The target is a putative pterin-4-alpha-carbinolamine dehydratase from Actinomadura.

Target sequence: MSLRTPLDAGQVAERLAATGWAGDTREIHRTFAVEYDDAMRIVAEVAVAAIELEHRPDIDIRWDRLRFSMTTHTAGDVVTELDFATAERINAIAAKHGAEPV

Starting minibinder sequence: GLSEEEREALRNAPGPQVVLPPAREGEPPRIILIIKPPSDQSPEAFAAELFEKLVPAKAELLRRRRILAEEAAARQ

Computed backbone of the complex, before any changes:
């Protein structure tokens, strides 16, 4: 199965629960409470992972909040396994740096 | 935030883009990151450049937070 095959609503709901991410079949996202300096370290590591996976999250920093969101544009702006593979890498990186999900 | 035209221009620029777009009145400022790999830059070099750009962005983010707070107070 291609990592870019769209996931149905049941599959997305199961993977959201398993990863702690929120969203629906169109987009997934998660926000971490983390001070700016740790956010810099997390984002630098996420950039490497995103390049390796050939999949780019949307990222914004609001002082003490780091937010990621993702969809697969080439699959028609829907969530795919690639989005969750990226989310799992982000979770691992954030945990390594002590960032708490909010 | 950023218009679609502005985002497109940033996607076409080389290297990581660190942007502090104008916020709507009363909204907290934010940094938006556009991660698009350049043709001849390693992932590690890309990440290092991103990190380097985020260092001065901290001071600018704090400056904008202070300005918005002052503007909100002035409207009292």

All structures and binding outcomes described here are computed rather than measured.

## Mutant 1

The predicted interaction of A23E/A47G/V55K loses strength against the starting design. In binder helix 2, G47 and K55 only graze target A44 and M40, where alanine and valine had packed. Position 23 makes no lasting contact, so reduced nonpolar packing is the likely cause.

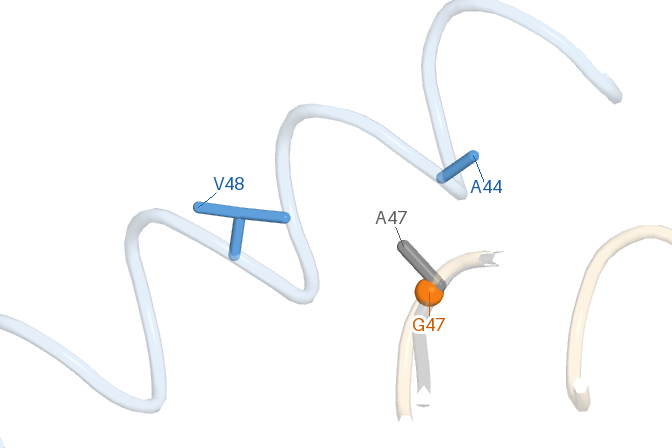
A47G near target A44 and V48, with the old side chain gray, the new one orange and target residues blue. These views use one predicted model apiece and draw its polar contacts as dashes; the text follows the consensus of the predictions, so the two can differ.

## Mutant 2

Modeling suggests that R30V/F46Y/L50P greatly loosens binding. No reliable pose emerges. Valine cannot reproduce the salt bridge from binder R30 to target D60, and proline may distort helix 2 where leucine met target V43.

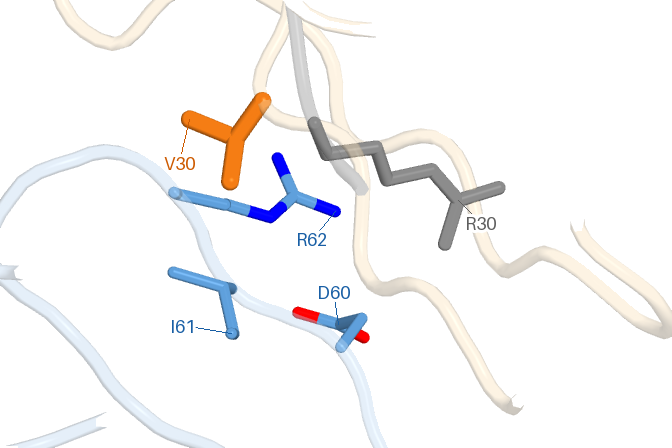
R30V overlaid on the earlier pose, with target D60, I61 and R62.

## Mutant 3

For P37W/F51Q/R65Y, predicted affinity is about unchanged. Binder W37 adds contacts with target E54, H55 and R56, Q51 keeps target M40 but trades R41 for A44, and Y65 stays against target W63. Gains and losses may cancel, and the mutations are not kept.

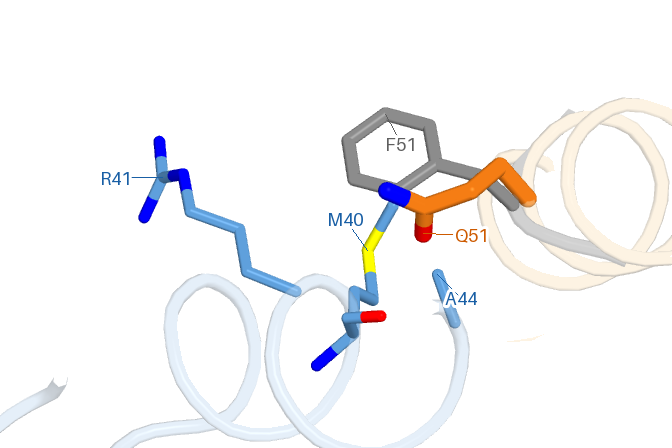
F51Q with target M40, R41 and A44.

## Mutant 4

I31V/F51L/L61I is expected to lose affinity. The shorter binder V31 keeps its backbone hydrogen bond to target I61 but no longer reaches target Y36. Binder L51 trades target R41 for A44, while position 61 keeps its partners. No single mutation can be blamed.

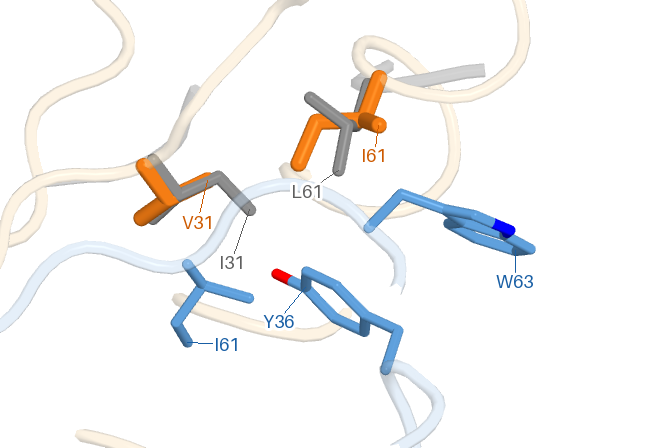
I31V and L61I with target Y36, I61 and W63.

## Mutant 5

The computed interaction of P29A/I35L/A47E is far weaker than that of the starting design. Binder L35 preserves its packing, but binder P43 and F51 lose target I51 and R41, respectively. A larger, charged glutamate against target A44 may unsettle helix 2.

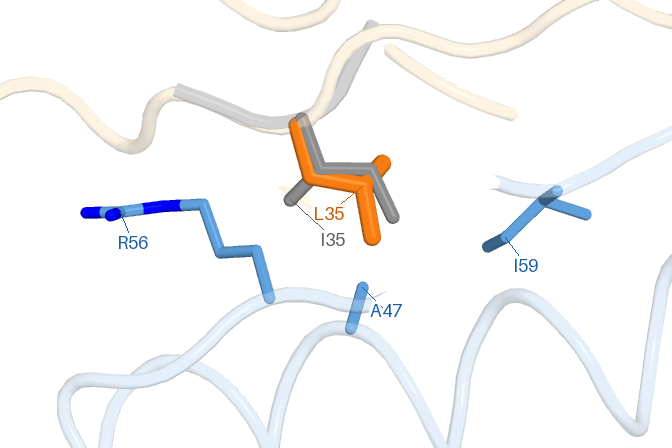
I35L with target A47, R56 and I59.

## Mutant 6

The modeled complex suggests that R30E/F51A/L62E greatly loosens binding. Binder E30 forms a salt bridge with target R62 but places negative charge beside target D60. Binder A51 loses target M40 and R41, and E62 loses target W63. New salt bridges elsewhere apparently fail to compensate.

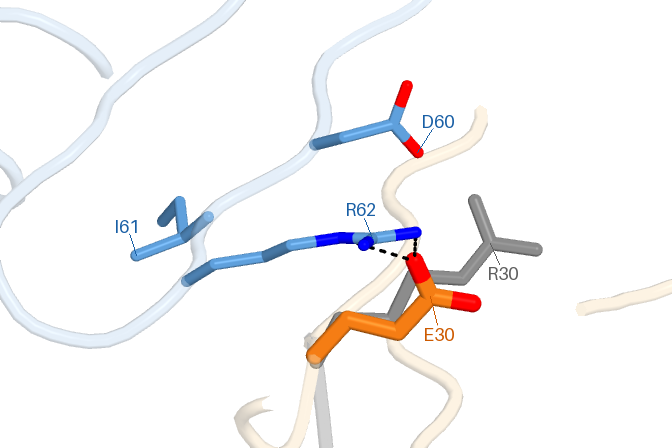
R30E with target D60, I61 and R62.

## Mutant 7

For R30E/I32V/F51E, predicted affinity is greatly diminished. Binder E30 again lies near target D60, E51 gives up target M40 and R41 for A44, and position 32 stays peripheral. Charge repulsion and lost aromatic packing plausibly both contribute.

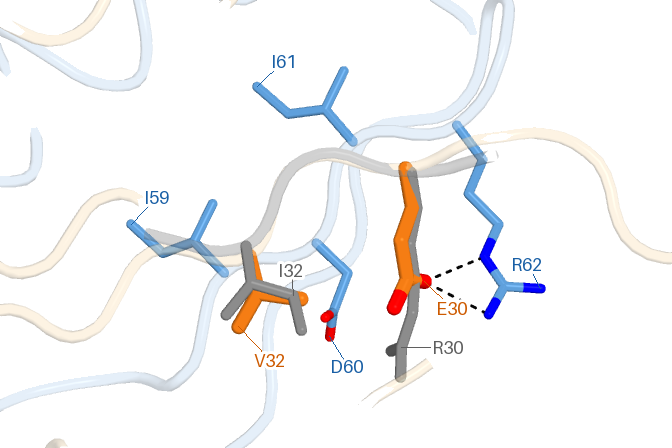
R30E and I32V with target I59, D60, I61 and R62.

## Mutant 8

L2Y/I31V/K36E is expected to gain substantially in affinity, and becomes the best design so far. Binder E36 brings negative charge near target R56, although they scarcely touch, and binder R7 gains a salt bridge to target D58. Binder Y2 has no stable contact in this model. As in mutant 4, binder V31 loses target Y36 and L33 gains target I61. That mutant fared worse, so I31V is not an obvious source of the gain, which the contacts only partly explain.

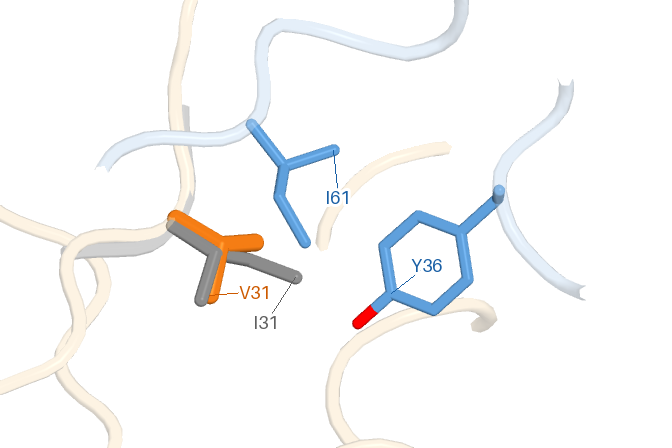
I31V with target Y36 and I61.

## Mutant 9

The predicted interaction of A47G/L61V/L62E loses much strength against the best design so far. Binder G47 only brushes target A44, V61 loses target Y36 and hardly reaches W63, and E62 leaves that tryptophan too. Thinner packing along helix 2 probably accounts for the decline.

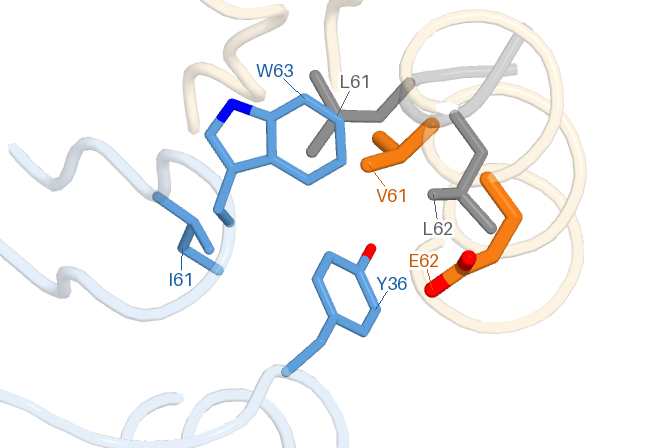
L61V and L62E with target Y36, I61 and W63.

## Mutant 10

The modeled complex suggests that E27F/F46Y/L54G loosens binding. Binder F27 stays off the interface, and Y46 retains target A47 and I51. Binder G54 keeps the backbone hydrogen bond to target Y36 but loses M40, making this flexible helix residue the likeliest cause.

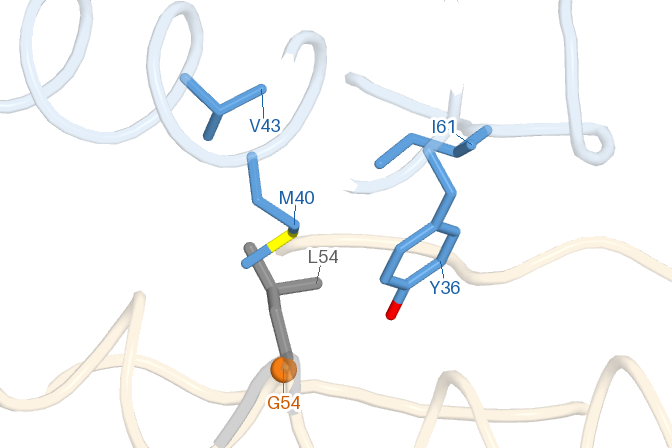
L54G with target Y36, M40, V43 and I61.

## Mutant 11

For P28E/L33I/D40G, predicted affinity improves, and all three mutations are carried forward. Binder E28 rests against the oppositely charged target R62, which proline hardly reached. Binder I33 keeps leucine's contacts with target V43, I59 and I61, and its β-branching may suit the strand. Binder G40 makes no lasting contact, while L54 and V55 gain packing on target V43 and M40, respectively. The contributions cannot be separated.

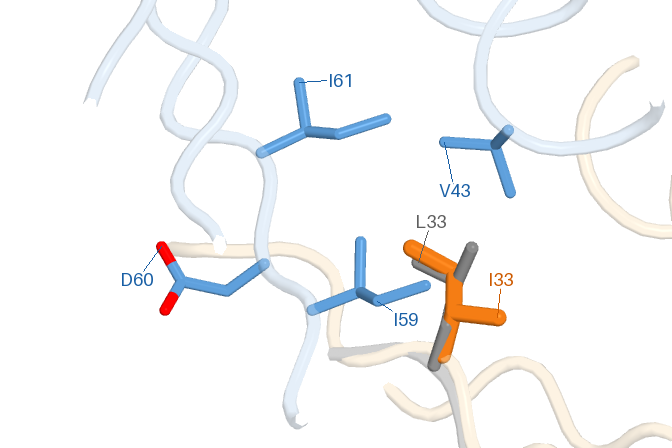
L33I with target V43, I59, D60 and I61.

## Mutant 12

A23E/V55K/L62E is expected to roughly keep the affinity of the best design so far, and is not adopted. Binder E23 remains off the interface. Here binder K55 and E62 still lie against target M40 and W63, suggesting that these positions tolerate charge when packing survives.

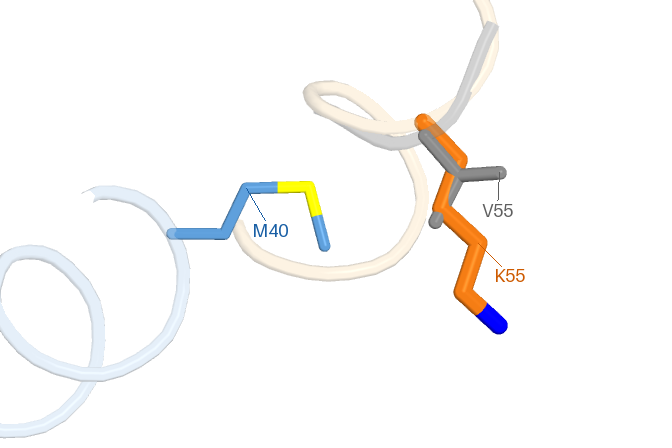
V55K with target M40.

## Mutant 13

The computed interaction of Y2L/R30E/I33E weakens sharply, and the binder cannot be placed reliably. In the best design so far, Y2 contacts target D58, R30 contacts target D60 and R62, and I33 sits among target V43, I59 and I61. Burying glutamate in that nonpolar patch is probably costly.

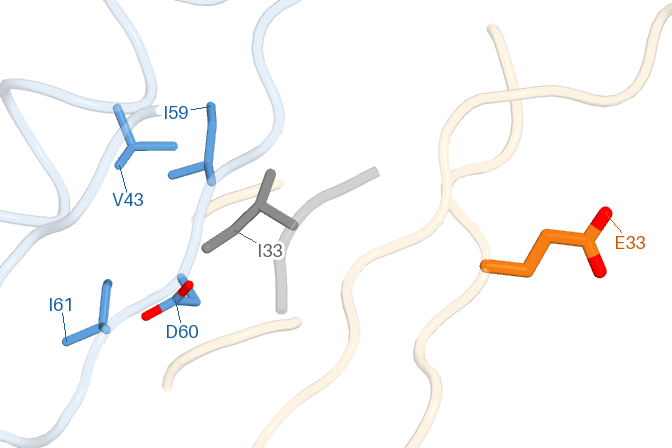
I33E overlaid on the earlier pose, with target V43, I59, D60 and I61.

## Mutant 14

The modeled complex suggests that A23E/L61V/R64L loosens binding. Binder positions 23 and 64 have no stable contacts before or after. The shorter V61 keeps target W63 but loses Y36, so leucine's reach appears useful.

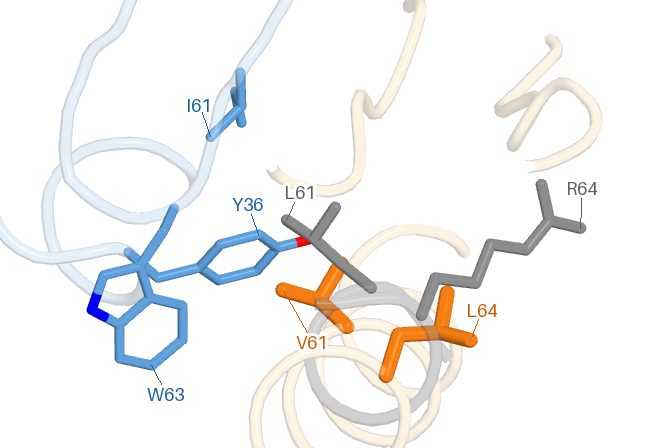
L61V and R64L with target Y36, I61 and W63.

## Mutant 15

For E28K/F46P/L54G, predicted affinity falls steeply, with no dependable pose. Binder K28 would face the like-charged target R62. Proline and glycine may destabilize helix 2, and they replace side chains that covered target A47, I51, M40 and V43.

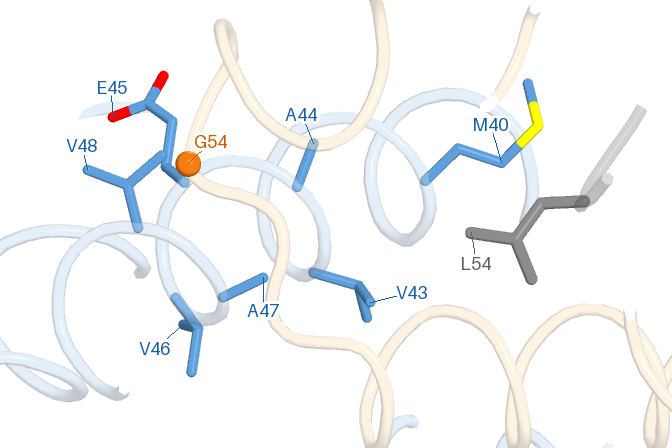
L54G overlaid on the earlier pose, with target M40 and V43 through V48.

## Mutant 16

I33D/F51L/K58W is expected to lose much affinity. The complex is too uncertain to assign new contacts. Binder D33 would bring charge into the nonpolar patch, and W58 cannot form lysine's salt bridge to target D37. Either could contribute.

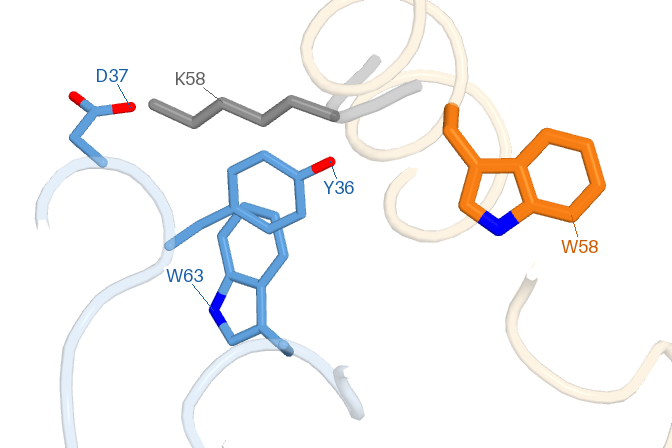
K58W overlaid on the earlier pose, with target Y36, D37 and W63.

## Mutant 17

The predicted interaction of I33E/E36L/K58R is far weaker than that of the best design so far. The binder shifts, and E33 loses both its packing and its backbone hydrogen bond to target I59. Binder L36 meets target R56 and R58 retains the salt bridge to target D37, leaving I33E the leading suspect.

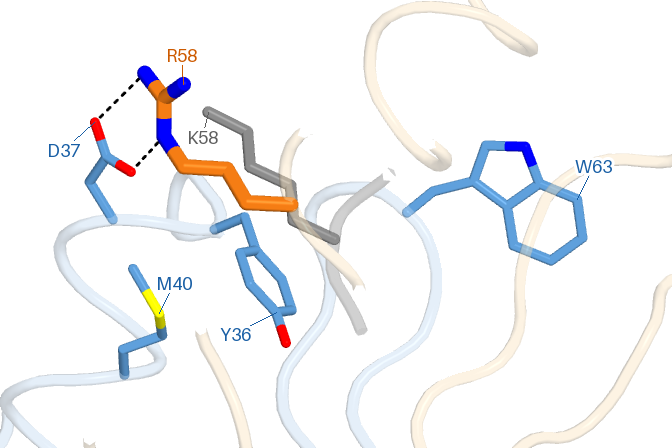
K58R with target Y36, D37, M40 and W63.

## Mutant 18

Modeling suggests that L54F/A57G/R65M greatly loosens binding. No trustworthy pose results, so explanations are tentative. Binder F54 may crowd the space leucine filled against target M40 and V43, G57 may weaken the helix, and M65 replaces an arginine that lay against target W63.

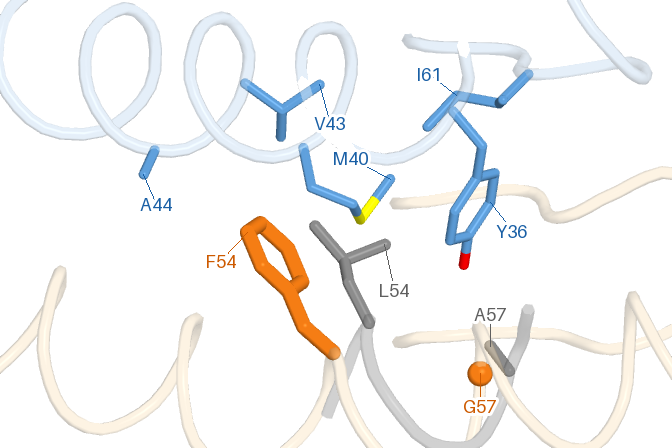
L54F and A57G with target Y36, M40, V43, A44 and I61.

## Final design

The best design overall is mutant 11, which carries L2Y/P28E/I31V/L33I/K36E/D40G and is predicted to bind far better than the starting design, with a confidently modeled interface.

Final sequence: GYSEEEREALRNAPGPQVVLPPAREGEEPRVIIIIEPPSGQSPEAFAAELFEKLVPAKAELLRRRRILAEEAAARQ

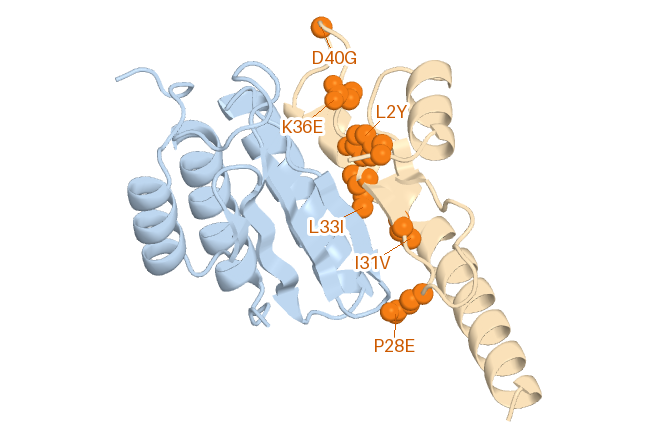
The final complex, with the target pale blue, the binder pale orange and side chains that differ from the start as orange spheres.

## What the predictions favor

The predictions favor a binder strand whose positions 31 and 33 pair through the backbone with target I61 and I59. Valine suffices at 31, while 33 suits isoleucine or leucine, with I35 extending the nonpolar contact. Around the strand, the favored binder has R30 beside target D60, E28 against target R62, E36 near target R56 and Y2 on target D58.

Binder helix 2 supplies a largely nonpolar face. Its P43, F46, A47, L50, F51 and L54 cover the target helix from M40 to I51, its K58 pairs with target D37, and its L61 spans target Y36 and W63. Binder positions 55 and 62 can accept charge if packing persists, and 51 tolerates glutamine in one combination.

Because the mutations come in groups, individual effects are inferred. On that basis, the predictions favor avoiding acidic residues at binder positions 30 and 33, valine at 61, and proline or glycine within helix 2.